# Binding a strand and its flanking residues on a CENP-V/GFA domain

A binder that lies along a β-strand has to satisfy the strand's backbone hydrogen bonds while fitting the side chains that project from it. On this target, a CENP-V/GFA domain-containing protein from Gammaproteobacteria, those side chains were a chemical mixture: a flexible, charged arginine and two aromatic rings, followed by a polar loop and a helical segment.

Target sequence: MEVKCHCGNIAISVDLPKQVTSCNCSICSRYQTLWAYYAPGDVEISVAENGEQNYCWGDRELEFVRCAHCGCITHYRTVAGEGEAKVAVNFRMVDAELIANIPIRYFNGKELL

Starting minibinder, 63 residues: GLVLDEEFIAELIENGYVMYYYYDAENGRYVYEFLILDEELDLYVEFAVDEDGKLLWVEYKPN

Folding the sequences together gives this model.
Amino acid sequence: MEVKCHCGNIAISVDLPKQVTSCNCSICSRYQTLWAYYAPGDVEISVAENGEQNYCWGDRELEFVRCAHCGCITHYRTVAGEGEAKVAVNFRMVDAELIANIPIRYFNGKELL
Amino acid sequence: GLVLDEEFIAELIENGYVMYYYYDAENGRYVYEFLILDEELDLYVEFAVDEDGKLLWVEYKPN
Repeated sequence: MEVKCHCGNIAISVDLPKQVTSCNCSICSRYQTLWAYYAPGDVEISVAENGEQNYCWGDRELEFVRCAHCGCITHYRTVAGEGEAKVAVNFRMVDAELIANIPIRYFNGKELL
Repeated sequence: GLVLDEEFIAELIENGYVMYYYYDAENGRYVYEFLILDEELDLYVEFAVDEDGKLLWVEYKPN
């Protein structure tokens, strides 16, 4: 399936997730994102001519990516280091009708991060 | 190892240690998940309770 920012400049091809995660930490609550997690090899990302912008938060472990044109937060990726590399795709980018059929798990990032 | 009794679970909830929660549509209830290090066994204990604090499942994971 395809996950796109509003203007289409960033397009992501991934499998339909079994669930999405809503995190209540300070940055995720401001972004209002719904994350699905993938190994980097399971994600195909296309960035067109308008490019992307990045924000690194906390211990510089995560890189949040947004469309440089429309501003949509499309995904984040783990910065190289310990543990498995991951890409989180923001399913707020898909139609609400599709999200309504996907179970949501709530992560207590406010207290645990 | 850790004893997952009502008093221990209530303390975790009171102190805001719920890791995840979700609505289980199949059983019509919220489920609350926890992840705690069992220092004696050197293992993580992941477990879930329902809205009444009833233990639903337990899983042990490597530290």

All structures and binding outcomes here were computed predictions, and none was measured experimentally.

In the starting model, binder Met19 and Tyr21 made backbone-to-backbone hydrogen bonds with target Asn108 and Tyr106, respectively. The backbones of binder Gly16 and Val18 also bonded to target Asn108, while binder strand 1, from Met19 to Tyr22, supplied the packing. Each variant was built on the current lead, initially this design, and compared with it.

## Y20Q

Binder Tyr20, which lay against target Arg105 and Phe107, was changed to glutamine. This variant was predicted to bind the target far worse than the current lead. No reliable pose emerged, so its contacts could not be read. A flexible, polar amide was probably a poor substitute for the broad face of a ring.

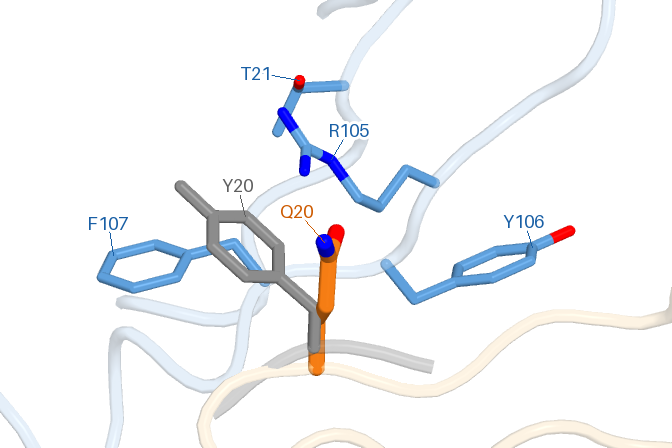
Y20Q laid onto the earlier design's pose, with the old side chain gray, the new one orange, and target Thr21, Arg105, Tyr106 and Phe107 blue. Only one of the repeated predictions is pictured each time, with dashes for its possible hydrogen bonds; some don't hold up in repeat predictions, and the text doesn't count them.

## Y20A

Alanine reduced binder Tyr20 to a methyl group, removing the ring that met target Arg105 and Phe107. As a variant of the current lead, Y20A was a much weaker predicted binder. It could not be placed with confidence, which suggested that the interface depended on the missing packing surface.

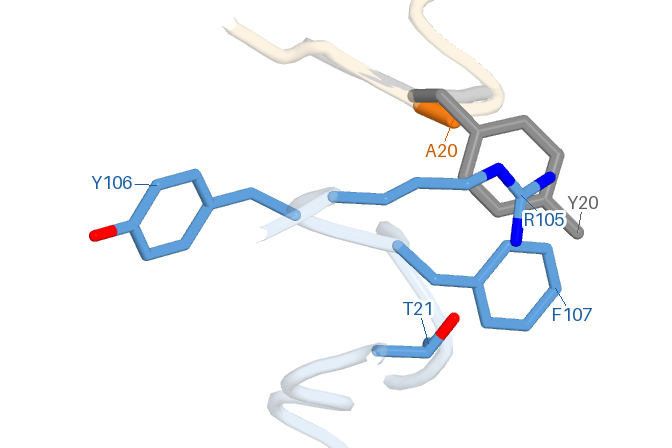
Y20A with target Thr21, Arg105, Tyr106 and Phe107.

## Y20R

Arginine replaced binder Tyr20 beside target Arg105 and Phe107. Assessed against the target, the variant showed a large loss in predicted affinity. Its binding geometry was uncertain. Besides removing the ring, the mutation may have set two positive charges against each other.

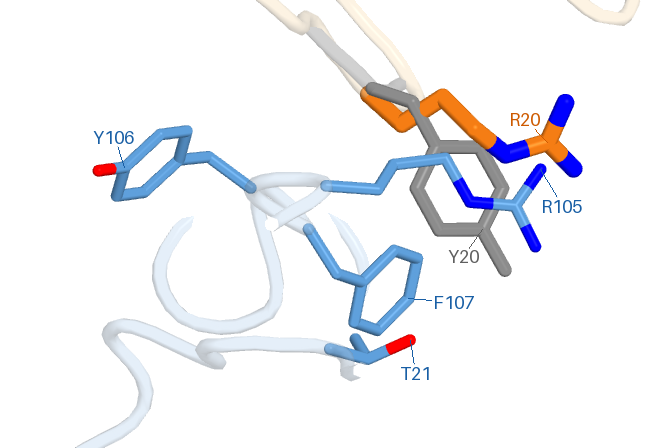
Y20R overlaid on the earlier design's pose, near target Arg105, Tyr106 and Phe107.

## Y20V

Valine, a β-branched residue common in strands, took the place of binder Tyr20 against target Arg105 and Phe107. Given Y20V, the variant was expected to fall far short of the current lead in binding. No dependable complex was obtained. Hydrophobicity and a preference for strands were apparently insufficient in so short a side chain.

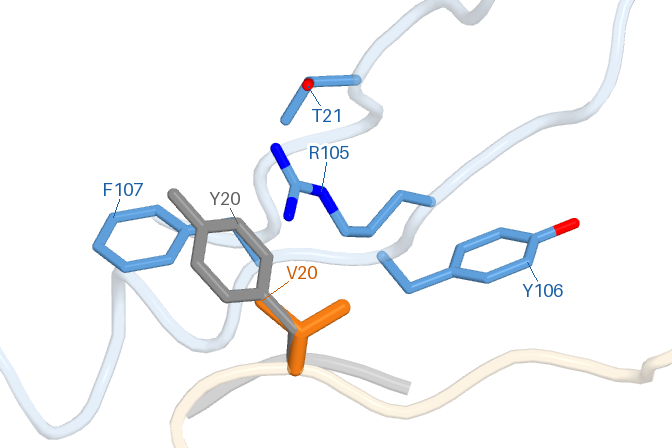
Y20V superimposed on the earlier design's pose, with target Arg105, Tyr106 and Phe107.

## Y20W

Tryptophan put a fused double ring where binder Tyr20 had contacted target Arg105 and Phe107. The prediction was that, if tested, Y20W would come out far behind the current lead. Its pose was unresolved. Aromatic character alone therefore seemed inadequate, and the indole may have had the wrong size or shape for this space.

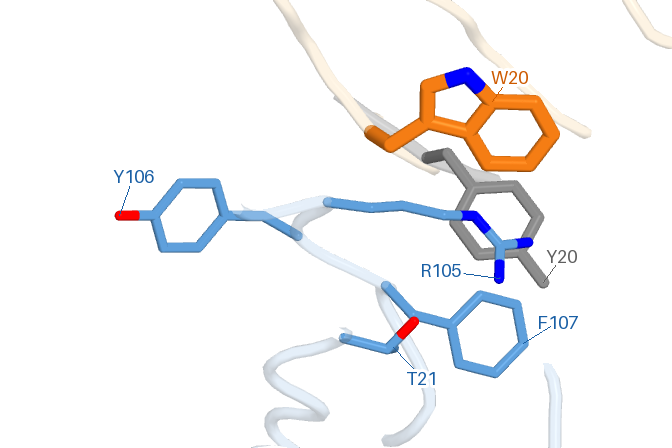
Y20W beside target Thr21, Arg105, Tyr106 and Phe107.

## M19L

Binder Met19, which rested on target Phe107 and Leu112 and shared a backbone hydrogen bond with Asn108, became leucine. The modelled result was impaired binding. There was no trustworthy pose to inspect. Since leucine is also hydrophobic, one possible cause was its shorter, branched shape, which might not follow the surface as methionine did.

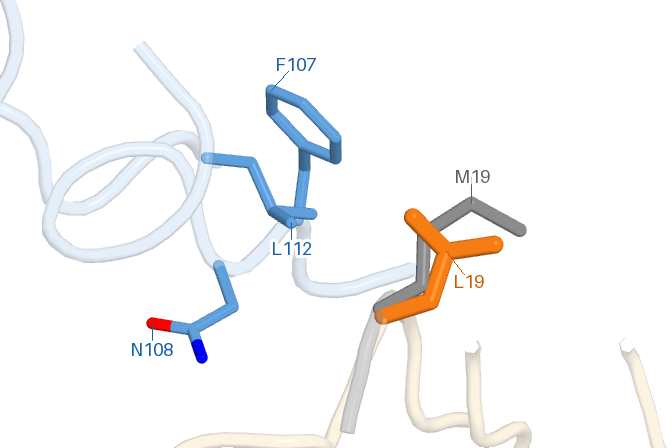
M19L with target Phe107, Asn108 and Leu112.

## Y22W

Binder Tyr22, in strand 1 against target Arg105, was enlarged to tryptophan. This variant was predicted to bind about as well as the current lead, so the starting design stayed in place. Trp22 kept the contact with Arg105. Either ring could plausibly offer the arginine a flat surface, with no evident benefit from the extra area.

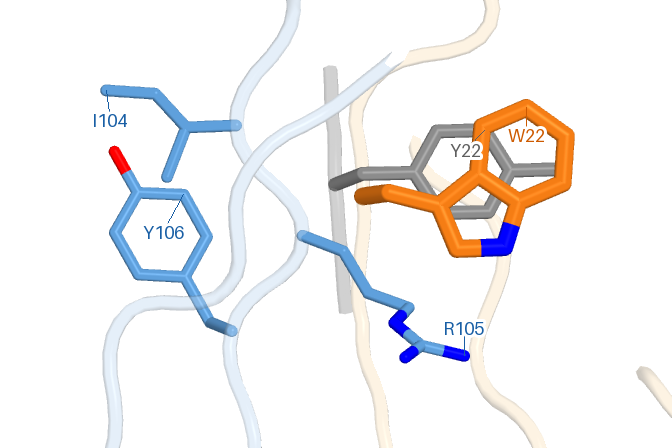
Y22W with target Ile104, Arg105 and Tyr106.

## Y17P

Binder Tyr17, in the loop before strand 1, had no consistent target contact and was changed to proline. Y17P was a stronger predicted binder than the current lead and was carried forward.

Pro17 nestled against Glu111 and Leu112 in the target's helical segment, while the hydrogen bond from the binder's Gly16 backbone to target Asn108 disappeared. Proline restricts the backbone and presents a compact nonpolar ring. The new packing, perhaps helped by a stiffer loop, seemed to outweigh the lost bond.

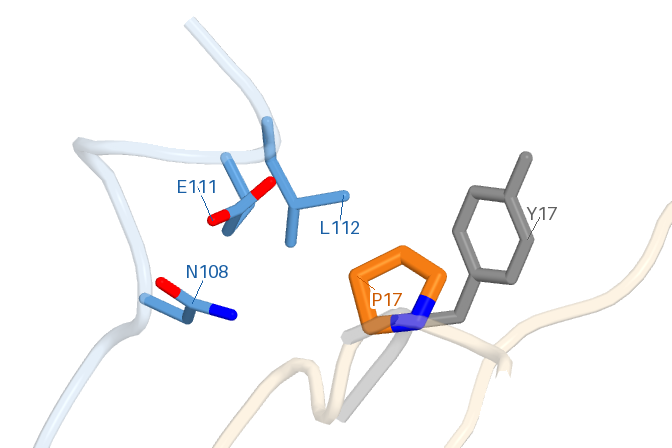
Y17P with target Asn108, Glu111 and Leu112.

## Y21A

Binder Tyr21, which both paired with the backbone of target Tyr106 and packed against that residue, was cut back to alanine. The variant showed a large loss in computed affinity and had no well-defined pose. Alanine can make the same backbone hydrogen bonds, so the loss pointed to the ring, whose packing probably helped hold the strands together.

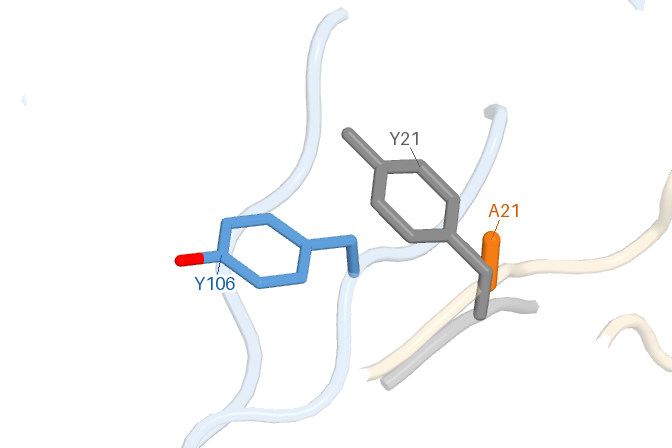
Y21A laid onto the earlier design's pose beside target Tyr106.

## Y22W/Y30W

Two binder tyrosines became tryptophans: Tyr22, which contacted target Arg105, and Tyr30 in strand 2, which had no lasting contact with the target. With both mutations, the variant was expected to surpass the current lead in binding, and it became the new lead.

Trp22 stayed on Arg105, and Trp30 reached target Tyr106, bringing a second binder strand into the interface. Y22W alone had been neutral, making the longer reach of Trp30 the likelier explanation. That comparison predated Pro17, however, and Y30W was never examined alone, so a joint effect remained possible.

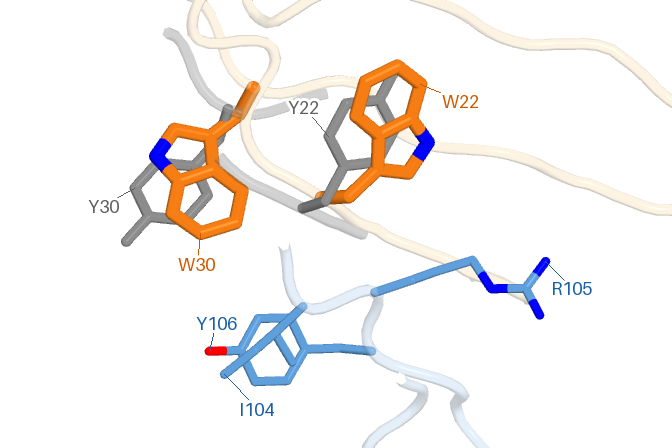
Y22W/Y30W with target Ile104, Arg105 and Tyr106.

## P17N/V18N

Asparagine replaced two binder loop residues: Pro17, which touched target Glu111 and Leu112, and Val18, whose backbone bonded to target Asn108. If tested, the pair was predicted to finish far behind the current lead.

Asn17 made no persistent contact, Asn18 kept the backbone bond, and binder Gly16 regained its bond to Asn108. Recovering that bond evidently did not compensate for the other changes. Loss of the proline's packing and rigidity was a plausible cause, though a contribution from losing valine could not be separated out.

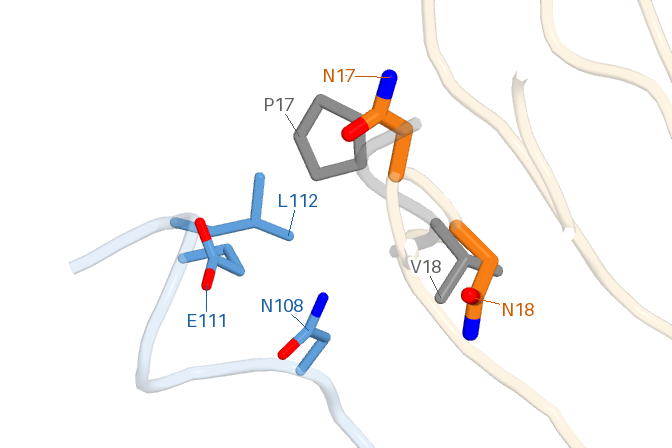
P17N/V18N with target Asn108, Glu111 and Leu112.

## L12V

Binder Leu12, in helix 1 and without any regular target contact, was shortened to valine. The model indicated improved binding, and L12V joined the current lead. Val12 did not engage the target either, so the contacts did not explain the gain. A shift in the binder's internal packing was conceivable but unconfirmed.

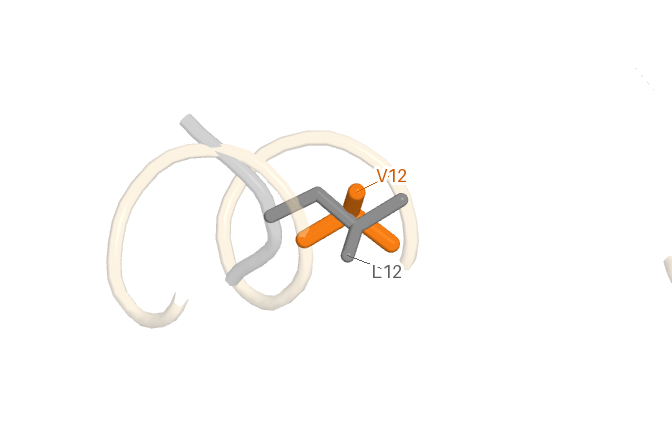
L12V, with no target residue close enough to be drawn.

## Y20I

Binder Tyr20, still lying on target Arg105 and Phe107, was changed to isoleucine. This variant was predicted to bind worse than the current lead.

Ile20 touched both of the same target residues, but binder Trp22 lost its contact with Arg105. The ring at position 20 may have helped position the arginine against Trp22. Because the lead had changed since the earlier substitutions here, the smaller penalty did not establish isoleucine as superior to them.

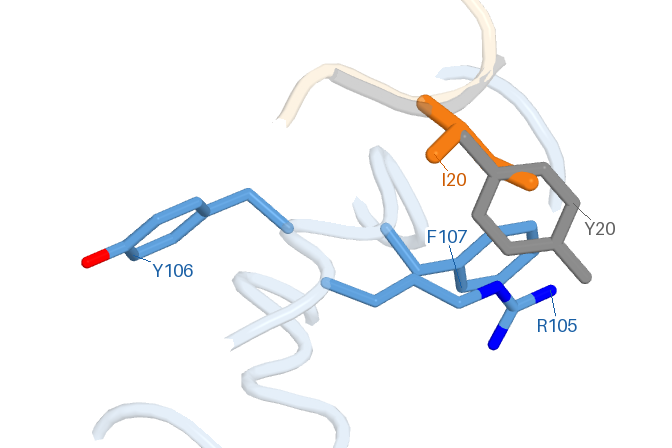
Y20I with target Arg105, Tyr106 and Phe107.

## Y20F/Y21F

Phenylalanine removed the hydroxyls from binder Tyr20, which contacted target Arg105 and Phe107, and binder Tyr21, the packing and backbone partner of target Tyr106. The variant was modelled as about as effective a binder as the current lead and was not adopted.

Both rings kept their contacts, and the backbone bond survived. Binder Glu33 and Glu46 also formed salt bridges with target Arg105, without a net benefit, possibly because pairing charges costs them some hydration. The result suggested that the six-membered rings mattered more than their hydroxyls.

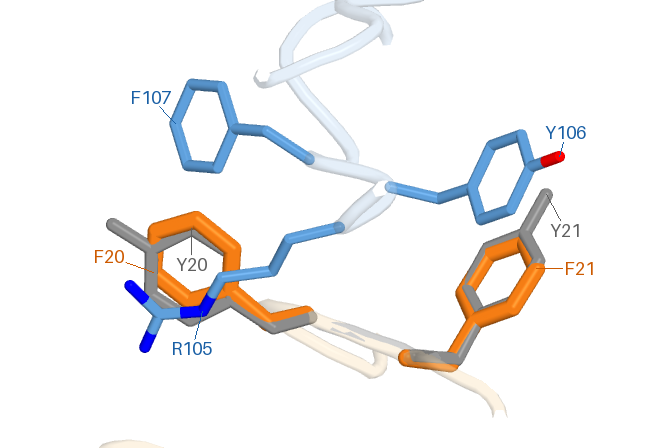
Y20F/Y21F with target Arg105, Tyr106 and Phe107.

## M19R

Arginine replaced binder Met19, which lay across target Phe107 and Leu112 and paired with the backbone of Asn108. Predicted affinity was essentially unchanged, and the lead kept methionine.

Arg19 preserved all of those interactions. Its long, unbranched stem could probably stand in for methionine while the charged tip stayed hydrated. Alongside the leucine result on the starting design, this suggested that reach and flexibility counted for more than overall hydrophobicity.

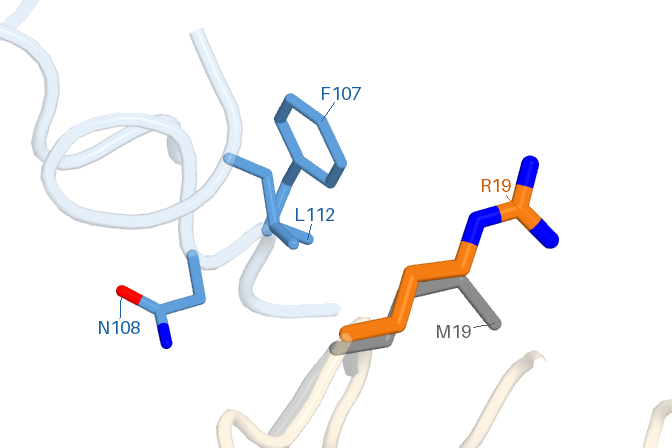
M19R with target Phe107, Asn108 and Leu112.

## V18I

Binder Val18, which by now leaned on target Asn108 as well as bonding to it through the backbone, was extended to isoleucine. Given V18I, the variant was expected to roughly equal the current lead in binding, and valine was retained. Ile18 kept the hydrogen bond but lost the packing, implying that this packing contributed little.

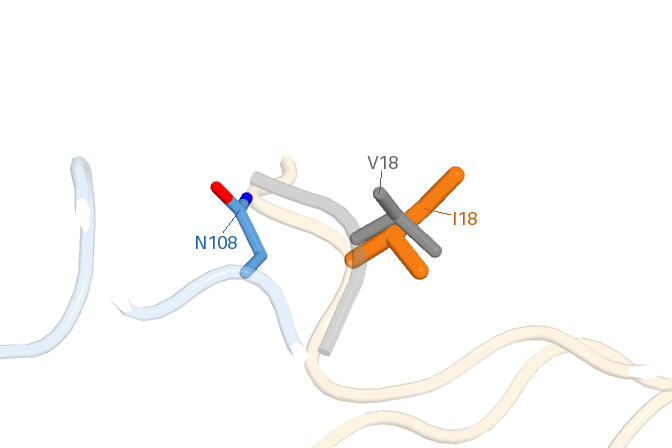
V18I beside target Asn108.

## G16T

Binder Gly16, a loop residue with no stable target contact in the current lead, became threonine. The prediction placed G16T ahead of the current lead in binding, and it was carried forward. Thr16 also made no sustained contact, leaving the gain without a direct explanation at the interface. Replacing flexible glycine may have favored a loop shape suited to binding.

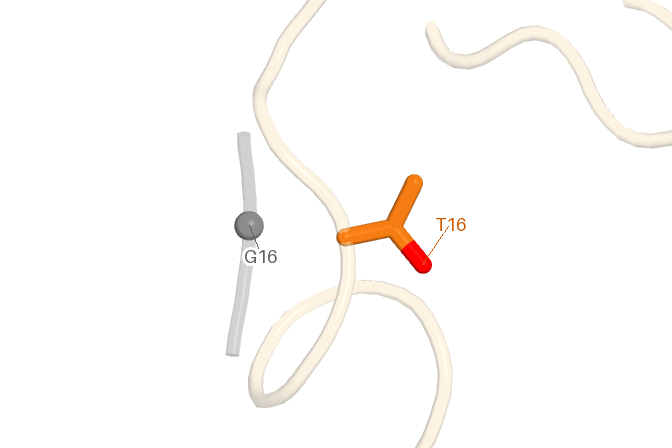
G16T, with no target residue near enough to be shown.

## Y20L/Y21L

Leucines replaced binder Tyr20, against target Arg105 and Phe107, and binder Tyr21, which packed and hydrogen-bonded with target Tyr106. The computed outcome was severely impaired binding, and the lead was unchanged. No convincing pose remained. The two effects could not be separated, but the result fitted a preference for flat rings over branched aliphatic groups in this stretch.

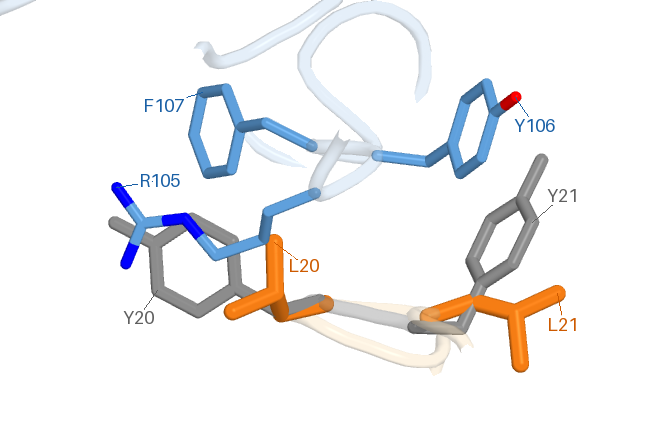
Y20L/Y21L overlaid on the earlier design's pose, with target Arg105, Tyr106 and Phe107.

## L12V/G16T/Y17P/Y22W/Y30W

The best design overall carried these five mutations. It was predicted to bind far better than the starting design, with a confidently modelled interface.

Final sequence: GLVLDEEFIAEVIENTPVMYYWYDAENGRWVYEFLILDEELDLYVEFAVDEDGKLLWVEYKPN

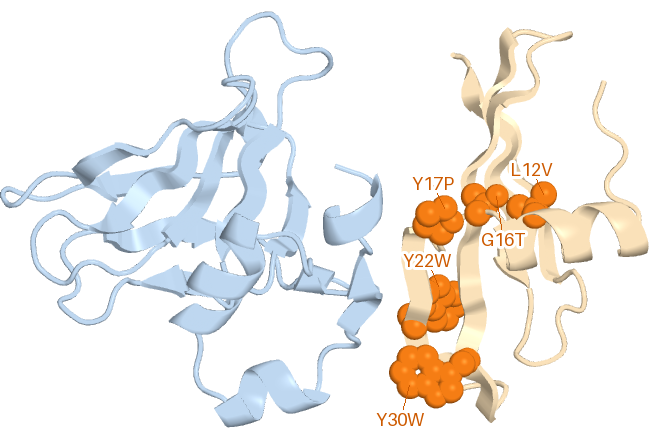
The whole final complex, with the target pale blue, the binder pale orange, and side chains that differ from the start as orange spheres.

## What the predictions favored

The predictions favored a binder whose backbone bonded to target Asn108 through positions 18 and 19, and to target Tyr106 through position 21. At the center, they favored tyrosine or phenylalanine at binder positions 20 and 21, the former against target Arg105 and Phe107 and the latter against Tyr106. Binder position 19 suited a long, flexible chain, methionine or arginine, across target Phe107 and Leu112.

Around that core, proline was preferred at binder position 17, against target Glu111 and Leu112, and either valine or isoleucine served at 18. Tryptophans at binder positions 22 and 30 were favored as a pair, covering target Arg105 and Tyr106. Binder Val12 and Thr16 each improved predicted binding without a steady contact of their own.

The changes to avoid, by these predictions, were small, polar aliphatic, branched or oversized replacements for the ring at binder position 20, alanine at 21, leucine at 19, paired leucines at 20 and 21, and paired asparagines at 17 and 18. Added hydrogen bonds or salt bridges did not guarantee a predicted gain, and well-fitted packing around the paired backbone appeared to be the better guide.